Side-chain swaps in a nanobody against a Bacteroides DUF4847 protein

The target was a DUF4847 domain-containing protein from Bacteroides.

Target sequence: MTGKMNIKTIGSLLLTFVMLFTFSACNDEDDVLEIFNGKTWKLTRLTTEGSKRQFYEGLWGSEKEEETSRDRLKQDGNFVLDFNLANVNGETTGTAEAHGFQASINNARVVVDGNKRTISITGKVSGSEKDQLGRAFINGLPNVFKYEGDSNSLTLYFKDGNTTKVMGFAAQ

Starting nanobody, numbered sequentially rather than by an antibody scheme: EVQLVESGGGVVQPGGSLRLSCVASRIDFSSSRMAWYRQTPGNQRDWLATINPDGSTNYADSVKGRFTVSRDNAKNTVYLQMNSLRPEDTALYYCRDLTKSYWGQGTLVTVSS

The structures and outcomes reported here were computed rather than measured, and remain plausible but untested predictions.

The first mutant, L98F in the nanobody's CDR3, scored below the starting design. Leucine had rested against target H99. Phenylalanine kept that contact and reached target E97, while binder S101 gained a hydrogen bond to target T40. These added contacts did not explain the decline, and the starting design remained the incumbent.

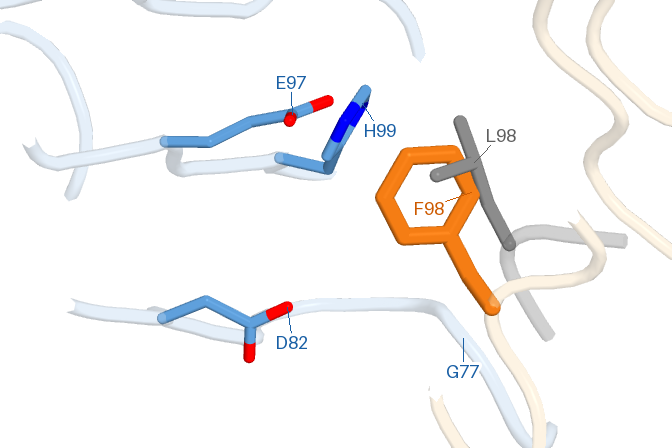
L98F near target G77, D82, E97 and H99, with the old side chain in gray, the new one in orange and target residues in blue. Only one of the repeated predictions is pictured each time, with dashes for its possible hydrogen bonds; the text counts only contacts that most of the models share.

S101T, just beyond that site, was predicted to destabilize the complex severely. The serine had made no consistent contact with the target, yet with threonine the nanobody could not be placed reliably. No lost interaction accounted for this, although a branched side chain may have disturbed the neighboring CDR3 loop.

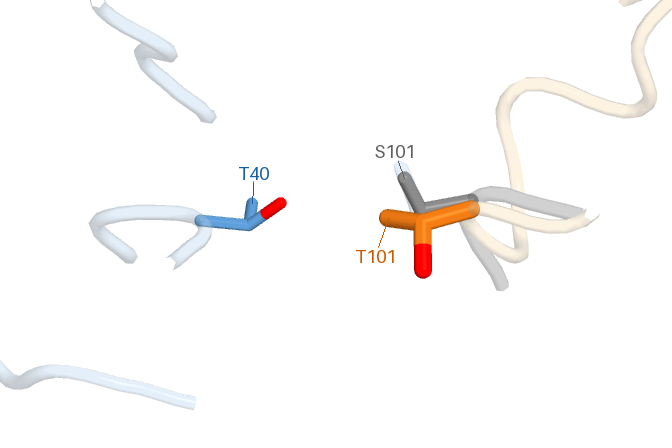
The S101T swap, shown with target T40.

In CDR2, D54W scored far below the incumbent. Aspartate had formed a hydrogen bond with target Q102, whereas the tryptophan mutant had no dependable binding geometry. The large indole probably both removed the hydrogen-bond acceptor and crowded this target loop.

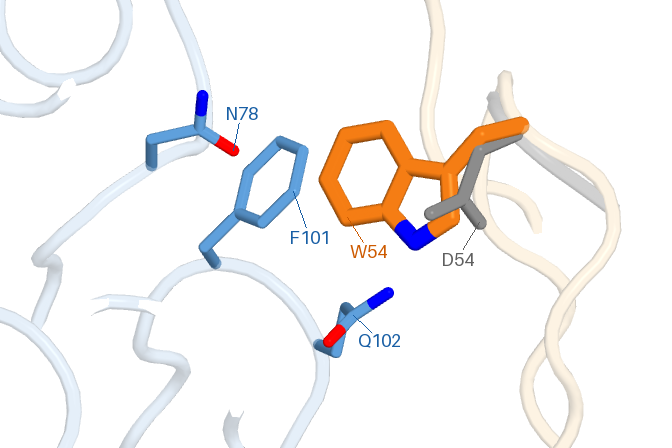
D54W overlaid on the earlier design's pose, beside target N78, F101 and Q102.

S56T, also in CDR2, was expected to help and became the incumbent. Serine and threonine each only grazed target Q102, so the contacts offered no explanation. Threonine retains the hydroxyl and adds a methyl group, which may have steadied the local backbone.

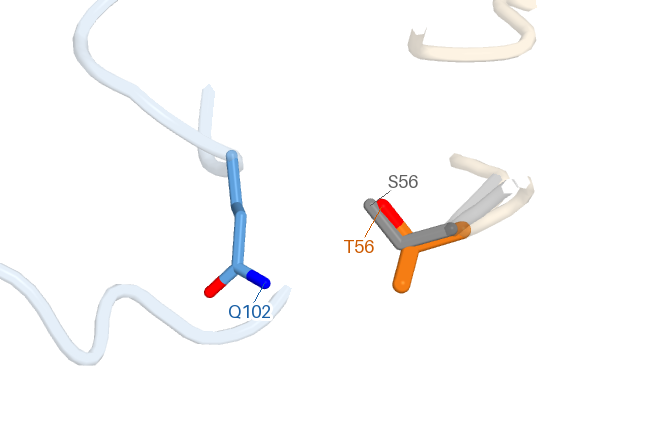
The S56T swap next to target Q102.

With T56 carried forward, the CDR2 swap N52S was predicted to hurt badly. Asparagine had donated a hydrogen bond to the backbone of target Q102, and the serine mutant found no convincing fit. Serine may have been too short either to reach that backbone or to fill the space beside it.

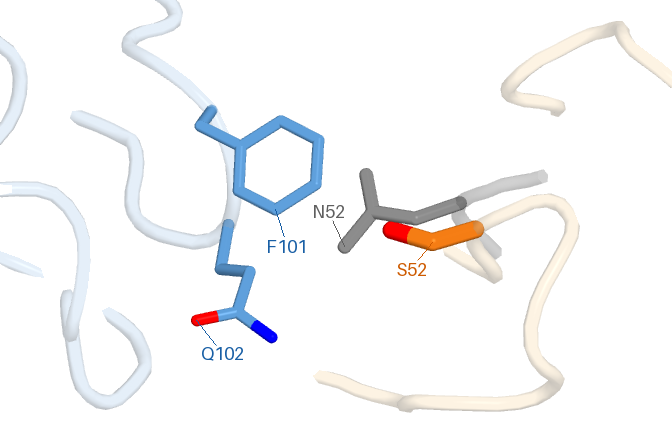
N52S alongside target F101 and Q102.

R96Y, at the base of CDR3, fell far below the incumbent. Arginine had formed salt bridges with target D82 and E97, but tyrosine left the arrangement of the complex uncertain. The likely cause was the loss of a positive charge facing two carboxylates.

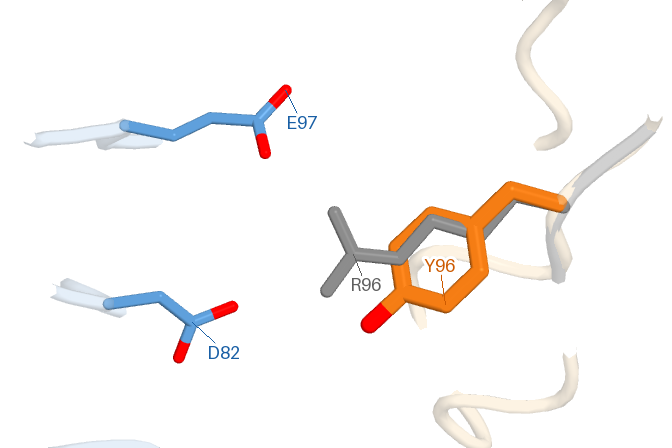
R96Y superimposed on the earlier design's pose, with target D82 and E97.

A large destabilization was predicted for K100M in CDR3. Lysine had formed a salt bridge with target D76, and no trustworthy complex emerged with methionine. Because the two side chains are similarly long and flexible, the result pointed to the charge as the important feature.

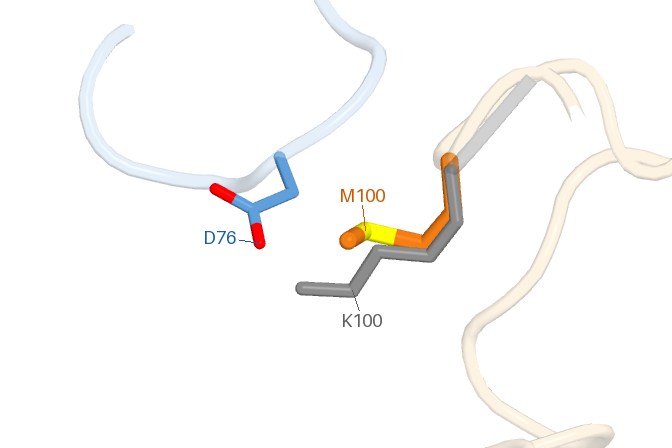
K100M placed on the earlier design's pose, near target D76.

The adjacent swap T99V was predicted to stabilize the complex, and it joined S56T in the incumbent. Threonine had lain against target D76 and G77, while valine contacted only D76 in this model. Valine has nearly the same shape with a methyl in place of the hydroxyl, so the gain may have come from no longer shielding an unpaired polar group from water.

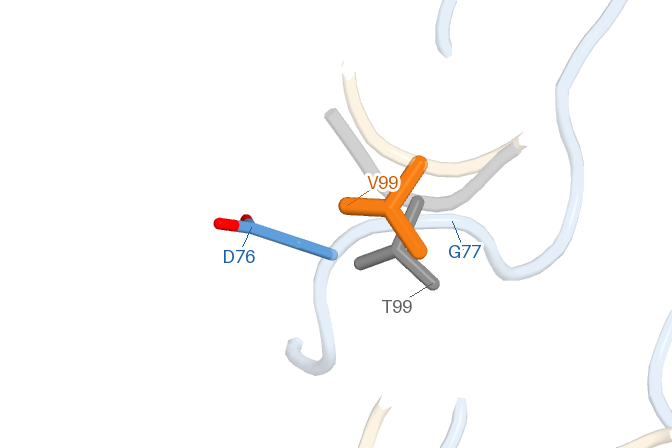
T99V beside target D76 and G77.

R33F, in CDR1, was expected to hurt greatly. Arginine had hydrogen-bonded to target N78 and to the backbones of target G77 and F101, while also leaning on target H99. The phenylalanine mutant had no well-defined position on the target, presumably because its ring could supply none of those hydrogen bonds.

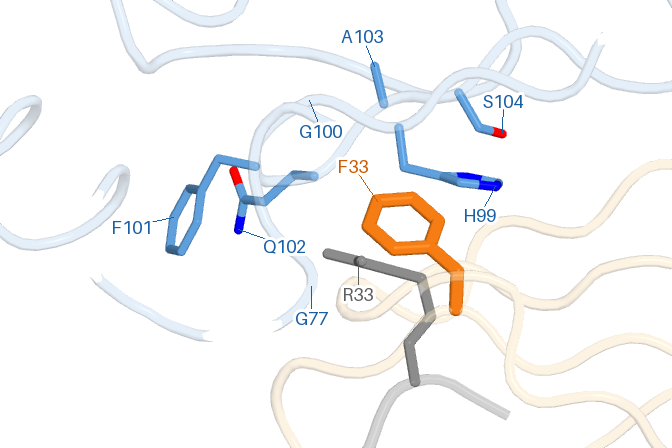
R33F with target G77 and the stretch from H99 to S104.

The CDR2 mutant N58D scored far below the incumbent. Asparagine had made hydrogen bonds to target S104 and the backbone of target Q102, and had touched target S126. With aspartate, the model gave no reliable complex. The shape was almost unchanged, but an amide donor had become a negative charge, which would be unfavorable beside a backbone carbonyl.

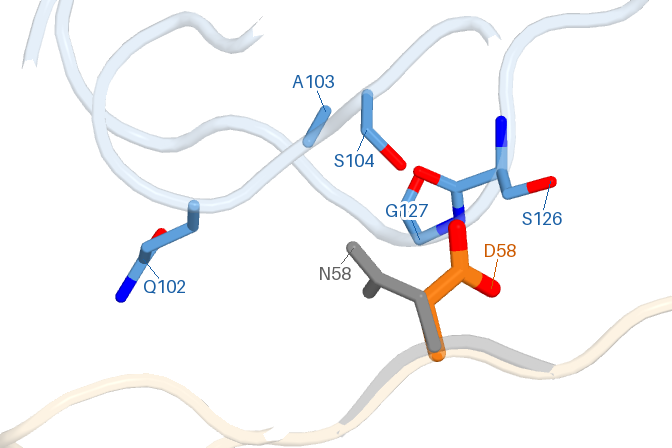
N58D overlaid on the earlier design's pose, near target Q102, S104, S126 and G127.

R33T was likewise predicted to destabilize the complex strongly. In place of arginine's contacts with target G77, N78, H99 and F101, threonine yielded no credible binding mode. Taken with R33F, this suggested that neither bulk nor polarity alone could replace a long side chain with several hydrogen-bond donors.

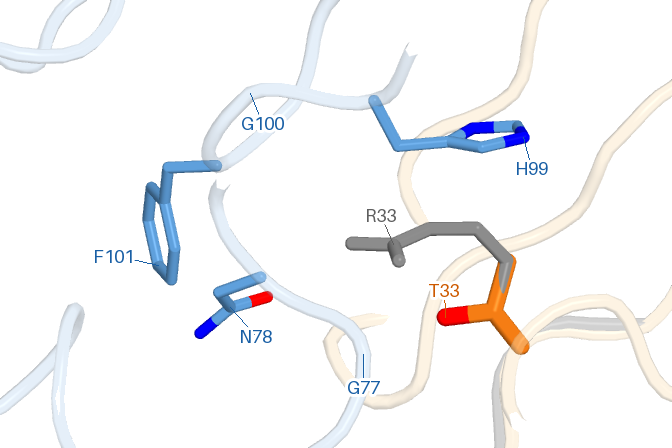
R33T set on the earlier design's pose, with target G77, N78, H99 and F101.

R96G carried a heavy predicted penalty. In the incumbent of that stage, the arginine paired with target E97, and without the side chain the nanobody's placement became unreliable. Tyrosine and glycine differ greatly in size, so their shared lack of charge was the simplest interpretation, though glycine may also have loosened CDR3.

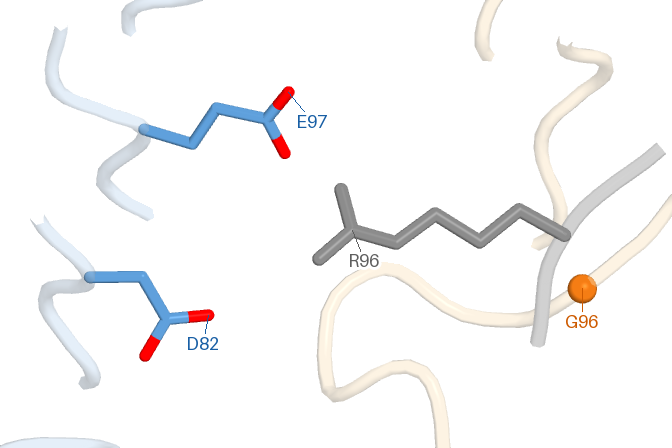
The R96G swap, shown with target D82 and E97.

N52F scored about level with the incumbent and was not retained. Phenylalanine gave up the hydrogen bond to the backbone of target Q102 but still lay against that residue. Binder R33 shifted from target H99 and the F101 backbone toward target G77 and the D76 backbone. Binder Y37 gained packing with target E97, and binder N58 lost touch with target S126. The hydrogen bond at position 52 thus seemed dispensable when a ring filled the space, which serine could not have done.

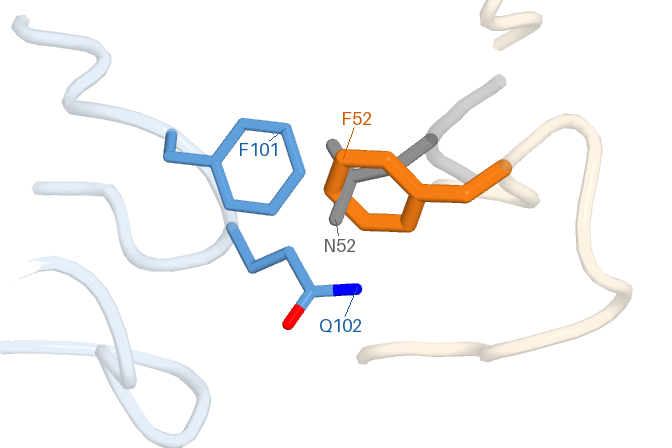
N52F next to target F101 and Q102.

N58A was expected to hurt. Alanine kept the contact with target S126 but lost the hydrogen bonds to target Q102 and S104. The decline was smaller than for N58D, consistent with the idea that removing the amide was costly and putting a negative charge in its place was costlier still.

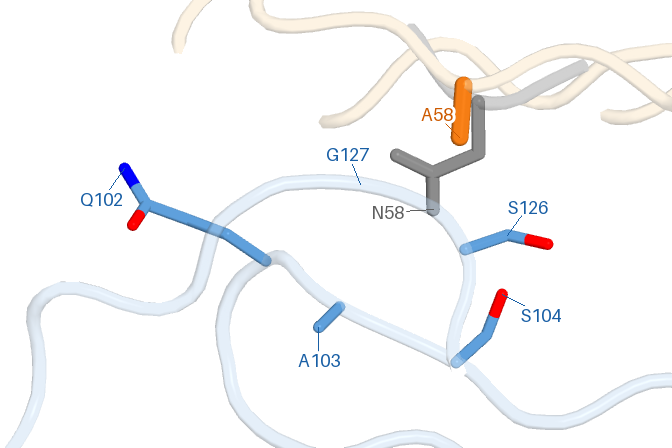
N58A near target Q102, S104, S126 and G127.

L98K scored below the incumbent. Leucine had only brushed target E97 and H99, whereas lysine formed a salt bridge with E97 and a hydrogen bond with target N106. Binder R33 also gained a hydrogen bond to target H99. As with L98F, added contacts brought no benefit, and the reason was unclear. Lysine may have competed with binder R96 for the same glutamate.

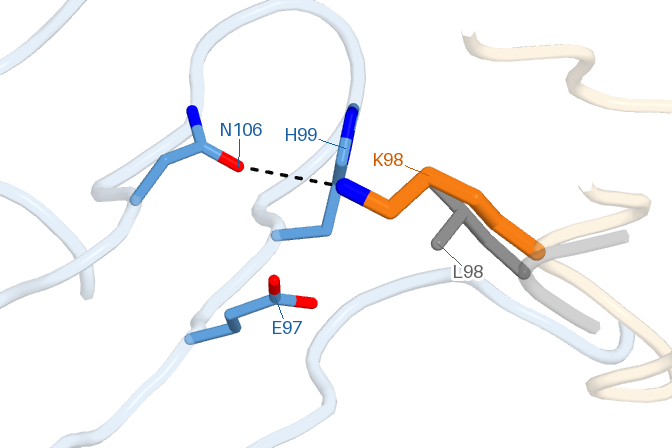
L98K with target E97, H99 and N106.

For T56V, the prediction was a severe destabilization. Threonine had made only marginal contact with target Q102, yet the valine mutant adopted no dependable orientation. Serine and threonine had both supported a complex, so the hydroxyl may have mattered for the shape or hydration of CDR2. The same exchange had been favorable at position 99, which showed how much its effect depended on the surroundings.

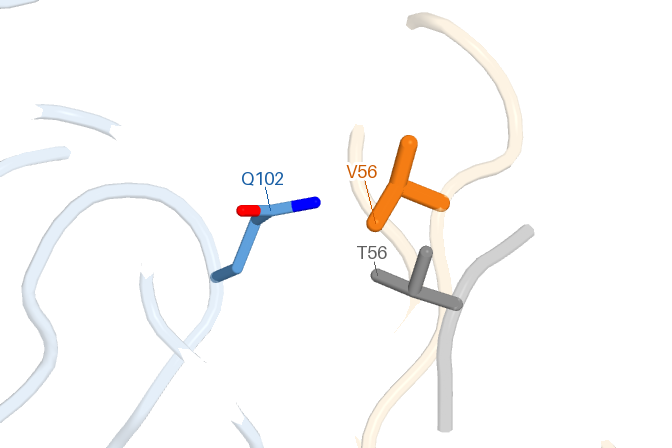
The T56V swap beside target Q102.

T50Q, at the start of CDR2, was predicted to stabilize the complex greatly and became the incumbent. Threonine had made no lasting contact with the target, whereas the longer glutamine formed a hydrogen bond with target N106. Binder D54 now rested against target F101, and binder N58 gained a hydrogen bond to the backbone of target S126 and a contact with target G127. The hydrogen bond from binder Y37 to target E97 was lost. Glutamine apparently bridged a gap and allowed CDR2 to sit more closely on the target.

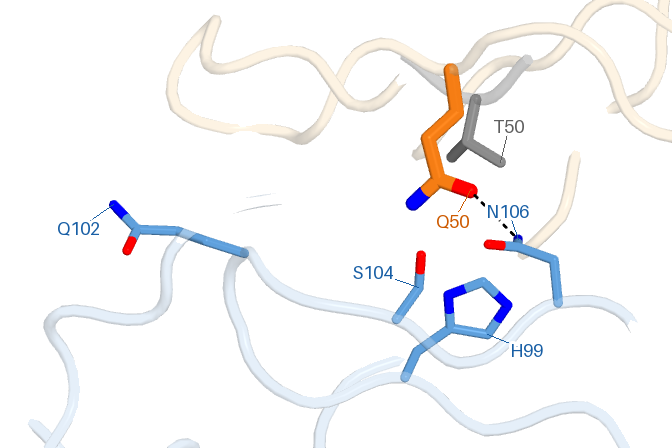
T50Q among target H99, Q102, S104 and N106.

The best design overall was therefore T50Q/S56T/T99V, which scored far above the starting nanobody and had a confidently predicted interface.

Final sequence: EVQLVESGGGVVQPGGSLRLSCVASRIDFSSSRMAWYRQTPGNQRDWLAQINPDGTTNYADSVKGRFTVSRDNAKNTVYLQMNSLRPEDTALYYCRDLVKSYWGQGTLVTVSS

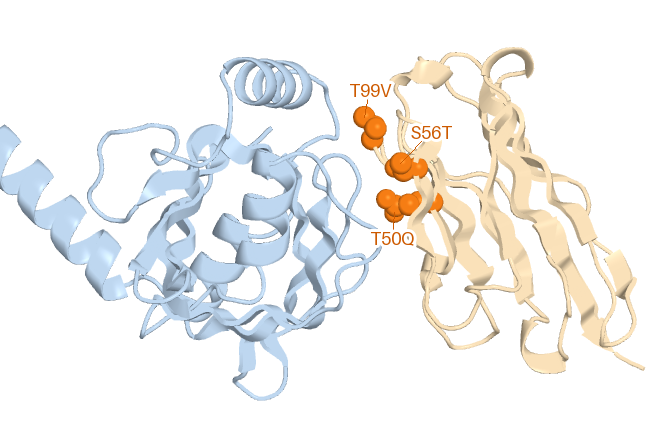
The final complex, with the target in pale blue, the nanobody in pale orange and the side chains that differ from the start as orange spheres.

The predictions favored a binder that met the target's acidic residues with positive charges and its loop backbones with hydrogen-bond donors. Binder R96 paired with target E97, binder K100 paired with target D76, and binder R33 linked target G77, N78, H99 and F101. Every neutral replacement tried at these positions was heavily penalized. In CDR2, the models preferred neutral amides at positions 50 and 58, the first reaching target N106 and the second holding target Q102, S104 and S126. Target Q102 was also best met by aspartate at binder position 54 and by asparagine or phenylalanine at 52. Framework W47 lay against target N106 and S126, but was never varied.

Among the lighter contacts, the predictions favored threonine at binder position 56, leucine at 98 and valine at 99. They argued against serine at 52, tryptophan at 54, loss of the hydroxyl at 56, aspartate or alanine at 58 and threonine at 101. They also disfavored phenylalanine and lysine at 98, even though both made more contacts with the target.